Biochemist: The target is a PWI domain-containing protein from Rhabditida: MQAMTAEERKKMIRDLIERIPTQKDDLFAYPIEWEFVDEDLVKSRVRPWVTKKIVEYIGEEEASLVDFVCDKVMAKSPPTKLLKDIAMVLDEEAEIFVVKMWRLLIYESESKRLGIPRSMGS

The starting nanobody, numbered sequentially along its chain, is: EVQLVESGGGLVRAGGSLRLSCAASLRSLFAIGVTIGWFRQDPGKEREFVAAIRTASGSTSYPDSVKGRFTISKDNARNAVYLQMNNLKPEDTAVYYCAVKPLTRRGRDEYAYWGQGTQVTVSS

Predicted complex (target, then binder):
């Protein structure tokens, strides 16, 4: 990626976000480029987000659930299968959790594929 | 759809024993660590808590009415929870249900995802 201005980066990010499907069925059908969802991406982006959301939903940290979810992402689990796996654990929050996580996965994988810098020079 | 199945109920004389099983179709319940409980219900009454086990730690709890007579246990390999009922009394007659307490249900929050139940009848 060539040198990019902060304004160009912001526009690329906005354009990317606008392309992410809003309906669950379209979101779950999105053809994620899984080669960009590697161990570094999951560790640096997905796991912190999942940890925060699990605390939000259940009121405390639950390492076994975070590990389970991240392992399933690394295994490229279909979102509908992941939803079934955690439905009895997260109950009414399960669907919105998977939907929000899938939006994150699309954003992070596409941002990496497109070479969008994580920050402008720090 | 219901993913817990109770079995092992039946007719038994007072003083006898029965072992109930609660089979869970999802391995995730044992990998993550939820609470699975047994309840019983007489017609026209509220469900009564009977036993609970945390699937991760194996920690158990019982009300005084069954303490010492009933034992809840788990088998992670079979994704199952068991209720061993000894020294049964006619007042133990009820439909017995297993259920999951989701992690999002905290404190006094309710169990969800109930099985169909299994009848236990204790004759005098």
């Amino acid at each position: 990626m060539q040198a990019m201005t902060a304004e160009e980066r912001k526009k690329m990010i906005r354009d990317l976000i606008e392309r992410i499907p809003t309906q669950k069925d379209d979101l779950f059908a999105y053809p994620i480029e899984w080669e960009f969802v590697d161990e570094d991406l999951v560790k640096s982006r997905v796991r912190p987000w999942v940890t925060k959301k699990i605390v939000e939903y259940i009121g405390e940290e639950e390492a076994s659930l975070v590990d389970f979810v991240c392992d399933k992402v690394m295994a490229k689990s279909p979102p509908t299968k992941l939803l079934k796996d955690i439905a009895m654990v997260l109950d009414e929050e399960a669907e919105i959790f998977v939907v929000k996580m899938w939006r994150l996965l699309i954003y992070e994988s596409e941002s990496k594929r497109l070479g969008i810098p994580r920050s402008m020079g720090s | 759809e219901v993913q817990l199945v109770e079995s092992g109920g039946g007719l038994v004389r007072a003083g006898g024993s029965l072992r109930l099983s609660c089979a869970a179709s999802l391995r995730s319940l044992f990998a993550i660590g939820v609470t699975i409980g047994w309840f019983r219900q007489d017609p026209g009454k509220e469900r009564e808590f009977v036993a609970a086990i945390r699937t991760a730690s194996g920690s158990t709890s019982y009300p005084d009415s069954v303490k010492g007579r009933f034992t809840i246990s788990k088998d992670n390999a079979r994704n199952a929870v068991y209720l061993q009922m000894n020294n049964l009394k006619p007042e133990d007659t009820a439909v017995y249900y297993c259920a999951v307490k989701p992690l999002t249900r905290r404190g006094r929050d309710e169990y969800a995802y109930w099985g169909q139940g299994t009848q236990v009848t204790v004759s005098s």

Structural biologist: All structures and binding outcomes here are predictions, with no measured affinities behind them.

Biochemist: What does p.Arg106Phe + p.Tyr113Met do in CDR3?

Structural biologist: The mutant ranks far worse. Originally, binder Arg106 hydrogen-bonds to the target's Ile58 backbone, while binder Tyr113 lies against target Met88 and Asp91 and hydrogen-bonds to Asp91 and the Ala87 backbone. Neither new side chain can donate such bonds, which may matter, but the mutant cannot be placed reliably.

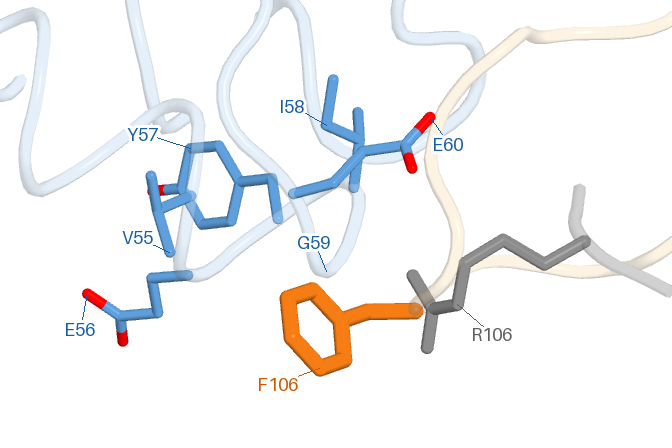
The p.Arg106Phe edit, overlaid on the earlier pose near target Tyr57, Ile58 and Glu60, with the old side chain gray, the new orange and target residues blue. These views use one predicted model apiece and draw its polar contacts as dashes; the discussion ignores those that don't recur across predictions.

Biochemist: And p.Leu103Phe + p.Tyr113Leu?

Structural biologist: It is predicted to bind much more weakly. Binder Phe103 keeps leucine's contacts with target Ile58 and Val89 and adds Glu62 and Leu65, but binder Leu113 makes no lasting contact. Losing the tyrosine's network may outweigh the added packing, though neither edit is isolated.

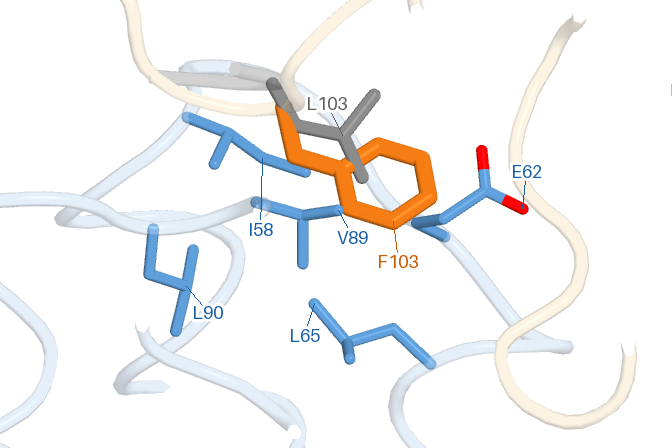
The p.Leu103Phe edit among target Ile58, Glu62, Leu65 and Val89.

Biochemist: What about p.Ala31Glu + p.Lys101Arg?

Structural biologist: This ranks better and becomes the working design. In CDR1, Ala31 only grazes target Ser64 and Phe68, whereas the longer Glu31 rests against the Phe68 ring. CDR3 residue 101 has no stable contact either way, while neighbouring Val100 now meets target Met88. The extra packing may help, but I cannot divide the credit.

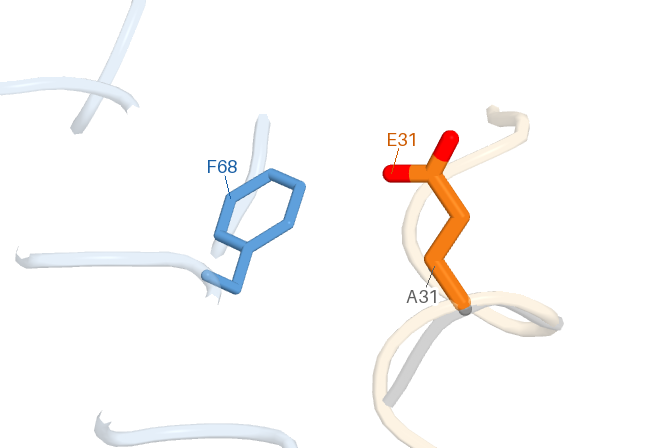
The p.Ala31Glu edit beside target Phe68.

Biochemist: How does p.Ile32Leu fare in CDR1?

Structural biologist: The predicted effect is strongly negative. Binder Ile32 nestles against target Leu65, Phe68 and Val89, and its backbone hydrogen-bonds to target Ser64. Leucine keeps only Phe68 and Val89, and binder Glu31 loses its packing too. Both isomers are hydrophobic, so shape seems to matter here.

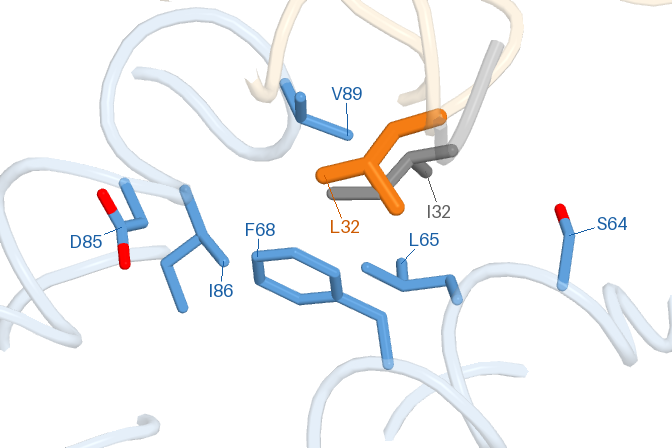
The p.Ile32Leu edit with target Ser64, Leu65, Phe68 and Val89.

Biochemist: And p.Ala112His in CDR3?

Structural biologist: It ranks worse. Alanine hardly reaches target Asp91, while histidine presses against it and forms a hydrogen bond. Those added contacts do not explain the loss.

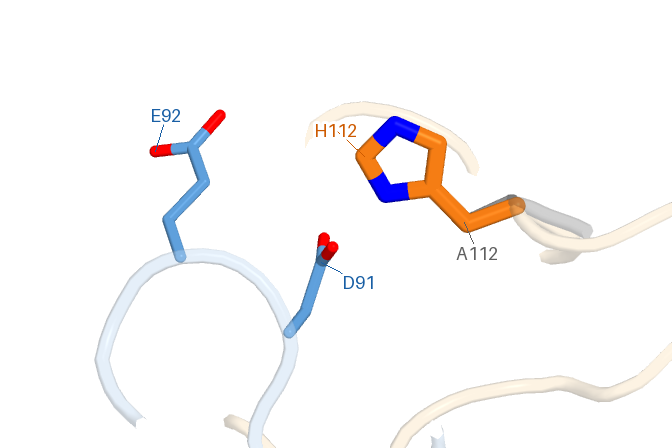
The p.Ala112His edit near target Asp91 and Glu92.

Biochemist: What happens with p.Arg105His + p.Gly107Arg?

Structural biologist: The mutant is predicted to bind more tightly, so both CDR3 edits join the working design. Binder residue 105 trades a salt bridge with target Asp91 for a hydrogen bond and packing there. Binder Arg107 has no steady partner, but adjacent Arg106 gains a salt bridge to target Glu62. The loop may sit more favorably through either edit.

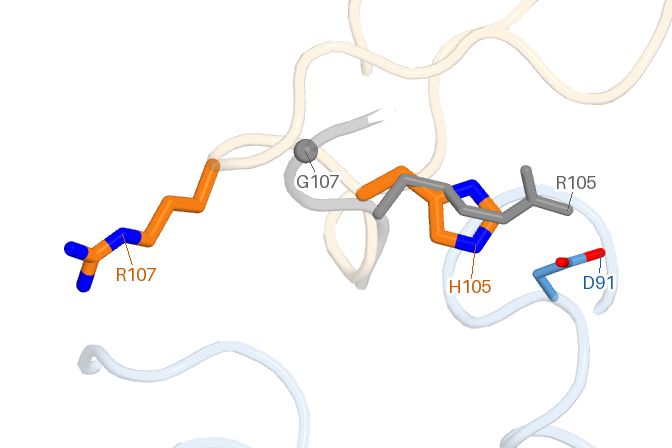
The p.Arg105His + p.Gly107Arg edits with target Asp91.

Biochemist: And p.Ile32Arg + p.Leu103Trp?

Structural biologist: That ranks far worse, with no dependable binding geometry. Both original binder residues touch hydrophobic target surface, including Val89, with which binder Leu103 also shares a backbone hydrogen bond. A charge at 32 or a bulky ring at 103 could disrupt that fit.

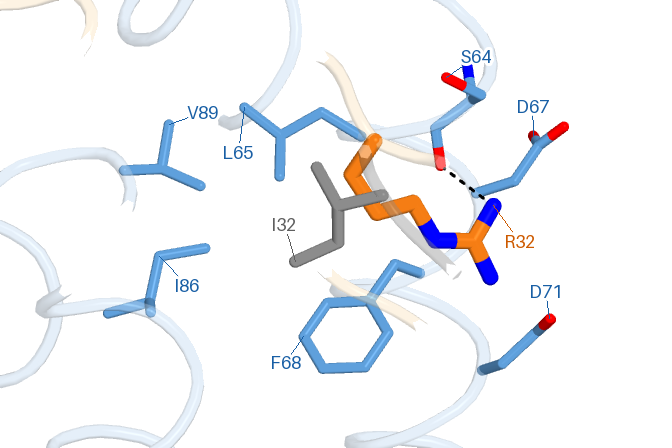
The p.Ile32Arg edit near target Leu65, Phe68 and Val89.

Biochemist: What does p.Arg54Gly do in CDR2?

Structural biologist: Its predicted effect is positive, and the working design takes it on. Neither arginine nor glycine here touches the target consistently, so the contacts leave the gain unexplained.

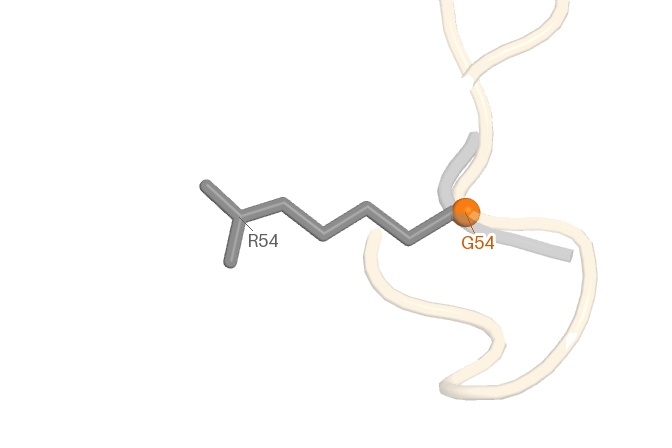
The p.Arg54Gly edit, with no target residue close enough to draw.

Biochemist: How about p.Glu31Asp?

Structural biologist: The ranking is essentially unchanged, and the binder keeps Glu31. Both acidic side chains lie against target Phe68, so the shorter one apparently suffices.

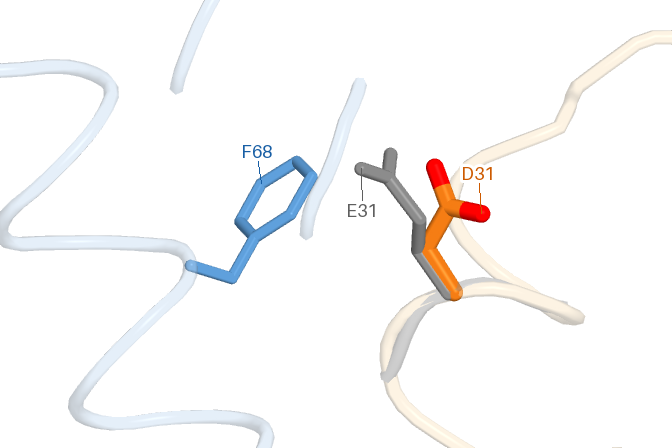
The p.Glu31Asp edit beside target Phe68.

Biochemist: And p.Ile32Val + p.Arg106Lys?

Structural biologist: Predicted binding is much weaker. The binder's smaller Val32 no longer reaches target Val89. In the working design, Arg106 forms salt bridges with target Glu60 and Glu62; lysine loses both despite its positive charge and leans on target Ile58 instead. Either loss could contribute.

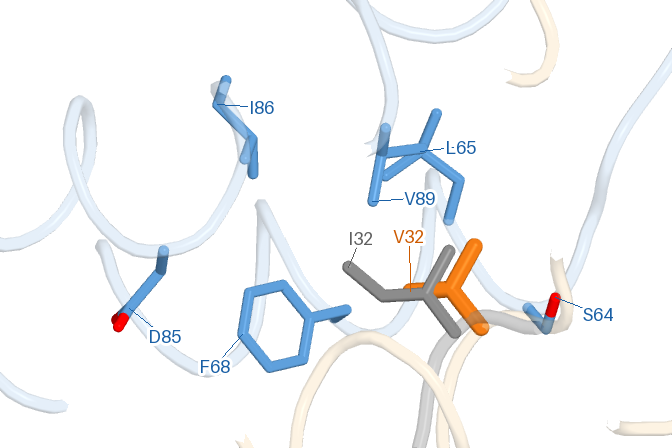
The p.Ile32Val edit with target Ser64, Leu65, Phe68 and Val89.

Biochemist: What of p.Leu26Ser + p.Leu29Trp in CDR1?

Structural biologist: The pair ranks far worse. Binder Leu26 skims target Lys84 and Asp85, and serine skims only Asp85. Binder Trp29 sits against target Met88 just as leucine does. Such small contact changes do not account for so large a drop.

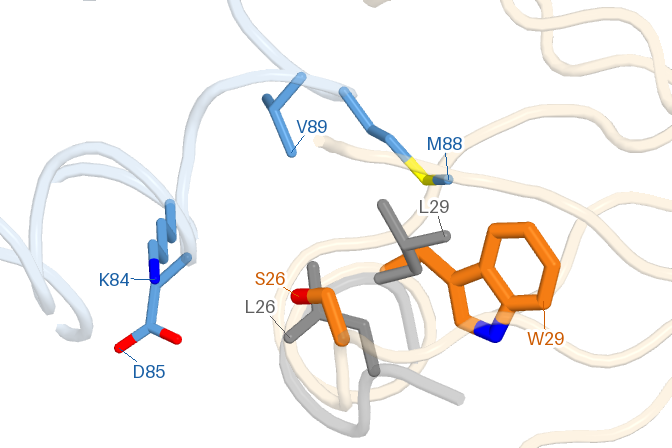
The p.Leu26Ser + p.Leu29Trp edits near target Lys84, Asp85 and Met88.

Biochemist: And p.Ile32Tyr + p.Arg107Gly?

Structural biologist: Together they have a strongly negative predicted effect. Binder Tyr32 retains isoleucine's contacts and adds packing on target Asp85 and a hydrogen bond to its backbone. Binder Gly107 gives up only glancing contact with target Ile58 and Gly59. The contacts offer no clear cause, although tyrosine may be too bulky for this site.

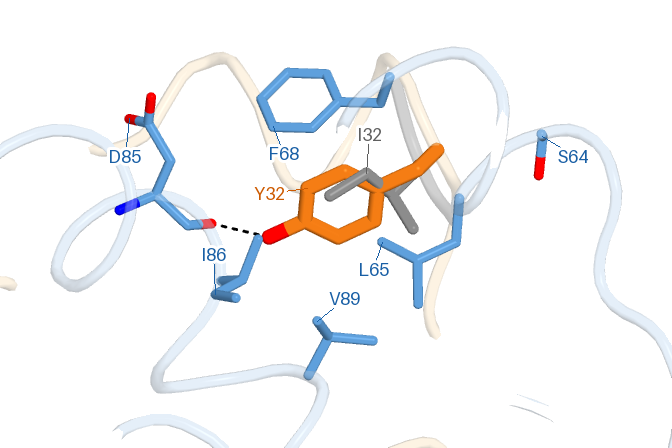
The p.Ile32Tyr edit among target Leu65, Phe68, Asp85 and Val89.

Biochemist: How does p.Val34Phe do?

Structural biologist: It ranks far worse. CDR1 Val34 rests on target Val89, and the mutant has no trustworthy placement. I infer that the larger ring crowds a spot suited to a compact side chain.

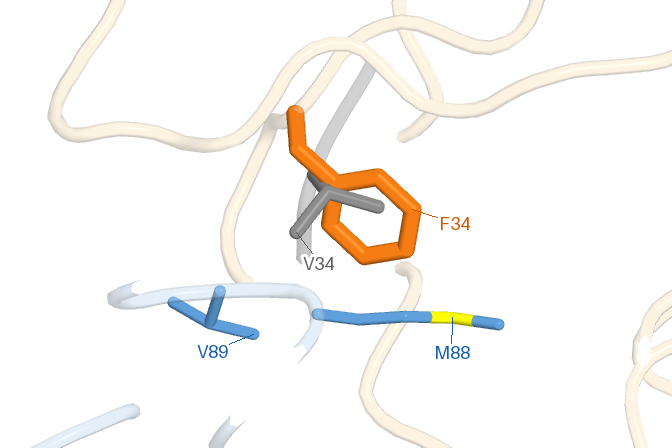
The p.Val34Phe edit near target Met88 and Val89.

Biochemist: What about p.Glu31Asp + p.Gly54Arg?

Structural biologist: This mutant is predicted to bind more weakly. Binder Asp31 still meets target Phe68, and binder Arg54 has no persistent contact. Since p.Glu31Asp alone is neutral, restoring arginine is the likely cause, for reasons the interface does not show.

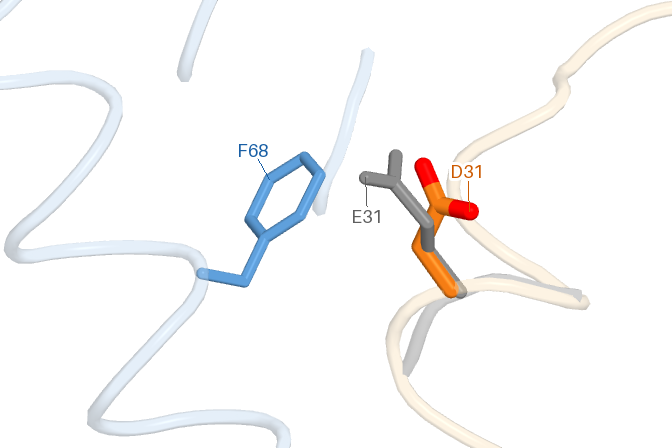
The p.Glu31Asp edit with target Phe68.

Biochemist: And p.Glu31Leu + p.Arg107Gly?

Structural biologist: The predicted effect is negative. Binder Leu31 preserves the packing on target Phe68, while binder Gly107 loses arginine's faint touch on target Ile58 and Gly59. Each edit removes a charge, but the contacts do not tell me which matters.

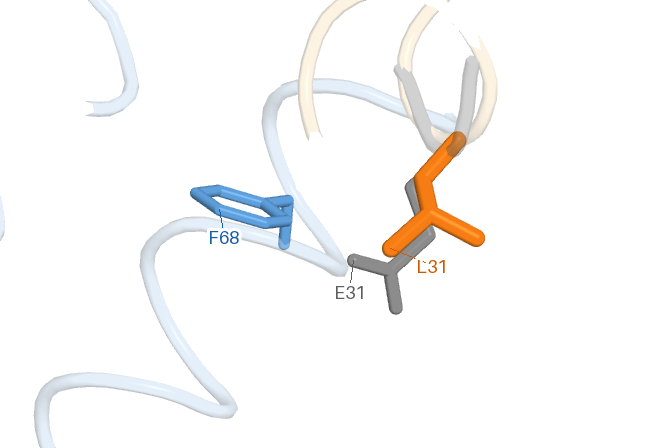
The p.Glu31Leu edit beside target Phe68.

Biochemist: What comes of p.Leu26Val + p.Leu29Arg?

Structural biologist: It ranks much worse. Binder Val26 has no steady contact, and binder Arg29 leaves target Met88 for Phe68 and Asp85, close to the target's positively charged Lys72. Binder Ser28 also loses its hold on target Phe68 and Asp85. Charge repulsion and displacement of that serine are plausible causes.

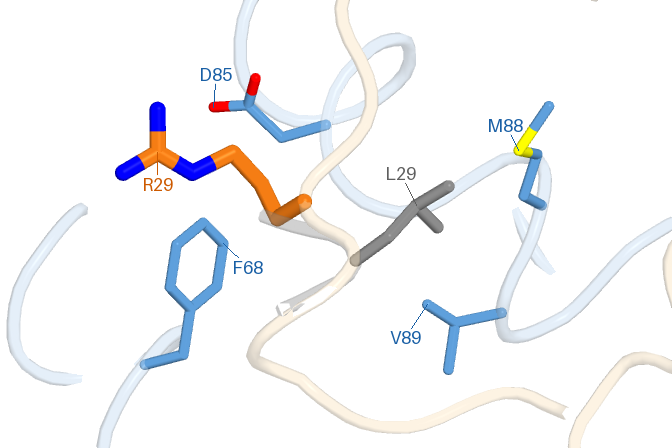
The p.Leu29Arg edit among target Phe68, Asp85, Met88 and Val89.

Biochemist: And p.Ser28Asp + p.Ile32Thr?

Structural biologist: Much weaker binding is predicted. Binder Asp28 gains a salt bridge to target Lys72 but loses serine's packing on target Asp85 and the hydrogen bond to its backbone. Binder Thr32 keeps its hydrophobic neighbours but loses the bond to target Ser64. The missing bonds, or a hydroxyl in an oily patch, may outweigh the new bridge.

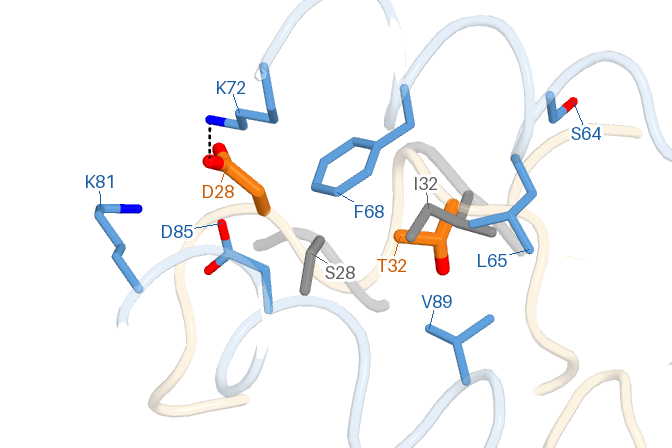
The p.Ser28Asp + p.Ile32Thr edits near target Ser64, Phe68, Lys72 and Asp85.

Biochemist: Which design is best overall?

Structural biologist: The working design, carrying p.Ala31Glu + p.Arg54Gly + p.Lys101Arg + p.Arg105His + p.Gly107Arg. It ranks far better than the start, and its interface is confidently predicted. Its sequence is: EVQLVESGGGLVRAGGSLRLSCAASLRSLFEIGVTIGWFRQDPGKEREFVAAIGTASGSTSYPDSVKGRFTISKDNARNAVYLQMNNLKPEDTAVYYCAVRPLTHRRRDEYAYWGQGTQVTVSS

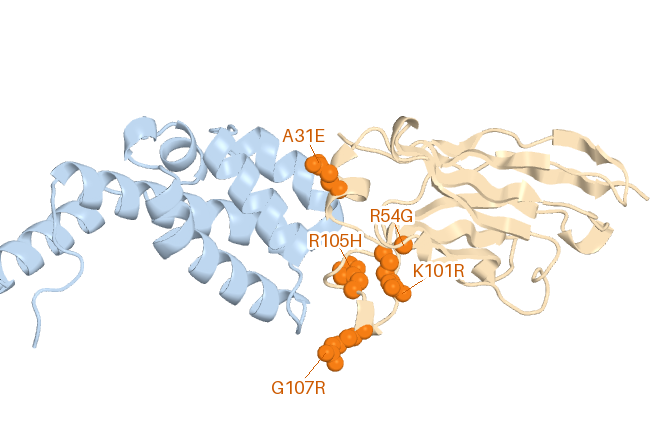
The whole final complex, with the target pale blue, the binder pale orange and side chains that differ from the start as orange spheres.

Biochemist: So what does this target want from a binder?

Structural biologist: The predictions favor closely fitting aliphatic side chains on its hydrophobic surface: binder Ile32 against target Leu65, Phe68 and Val89, binder Val34 against Val89, binder Leu29 against Met88, and binder Leu103 against Ile58 and Val89. Single edits support Ile32 and Val34, while the case for the leucines rests on paired edits.

Around that core, they favor polar binder residues: Ser28 bonding to the target's Asp85 backbone, Thr104 to its Leu90 backbone, His105 and Tyr113 to its Asp91, and Arg106 pairing with its Glu60 and Glu62. Either acidic residue serves at binder position 31, and glycine outranks arginine at 54 without any steady contact.

They argue against histidine at binder position 112 and against mutants that put bulky rings or charges into the core, reshape Ile32 or remove Tyr113. An added contact is no guarantee of tighter predicted binding, since several mutants gain one and still rank worse.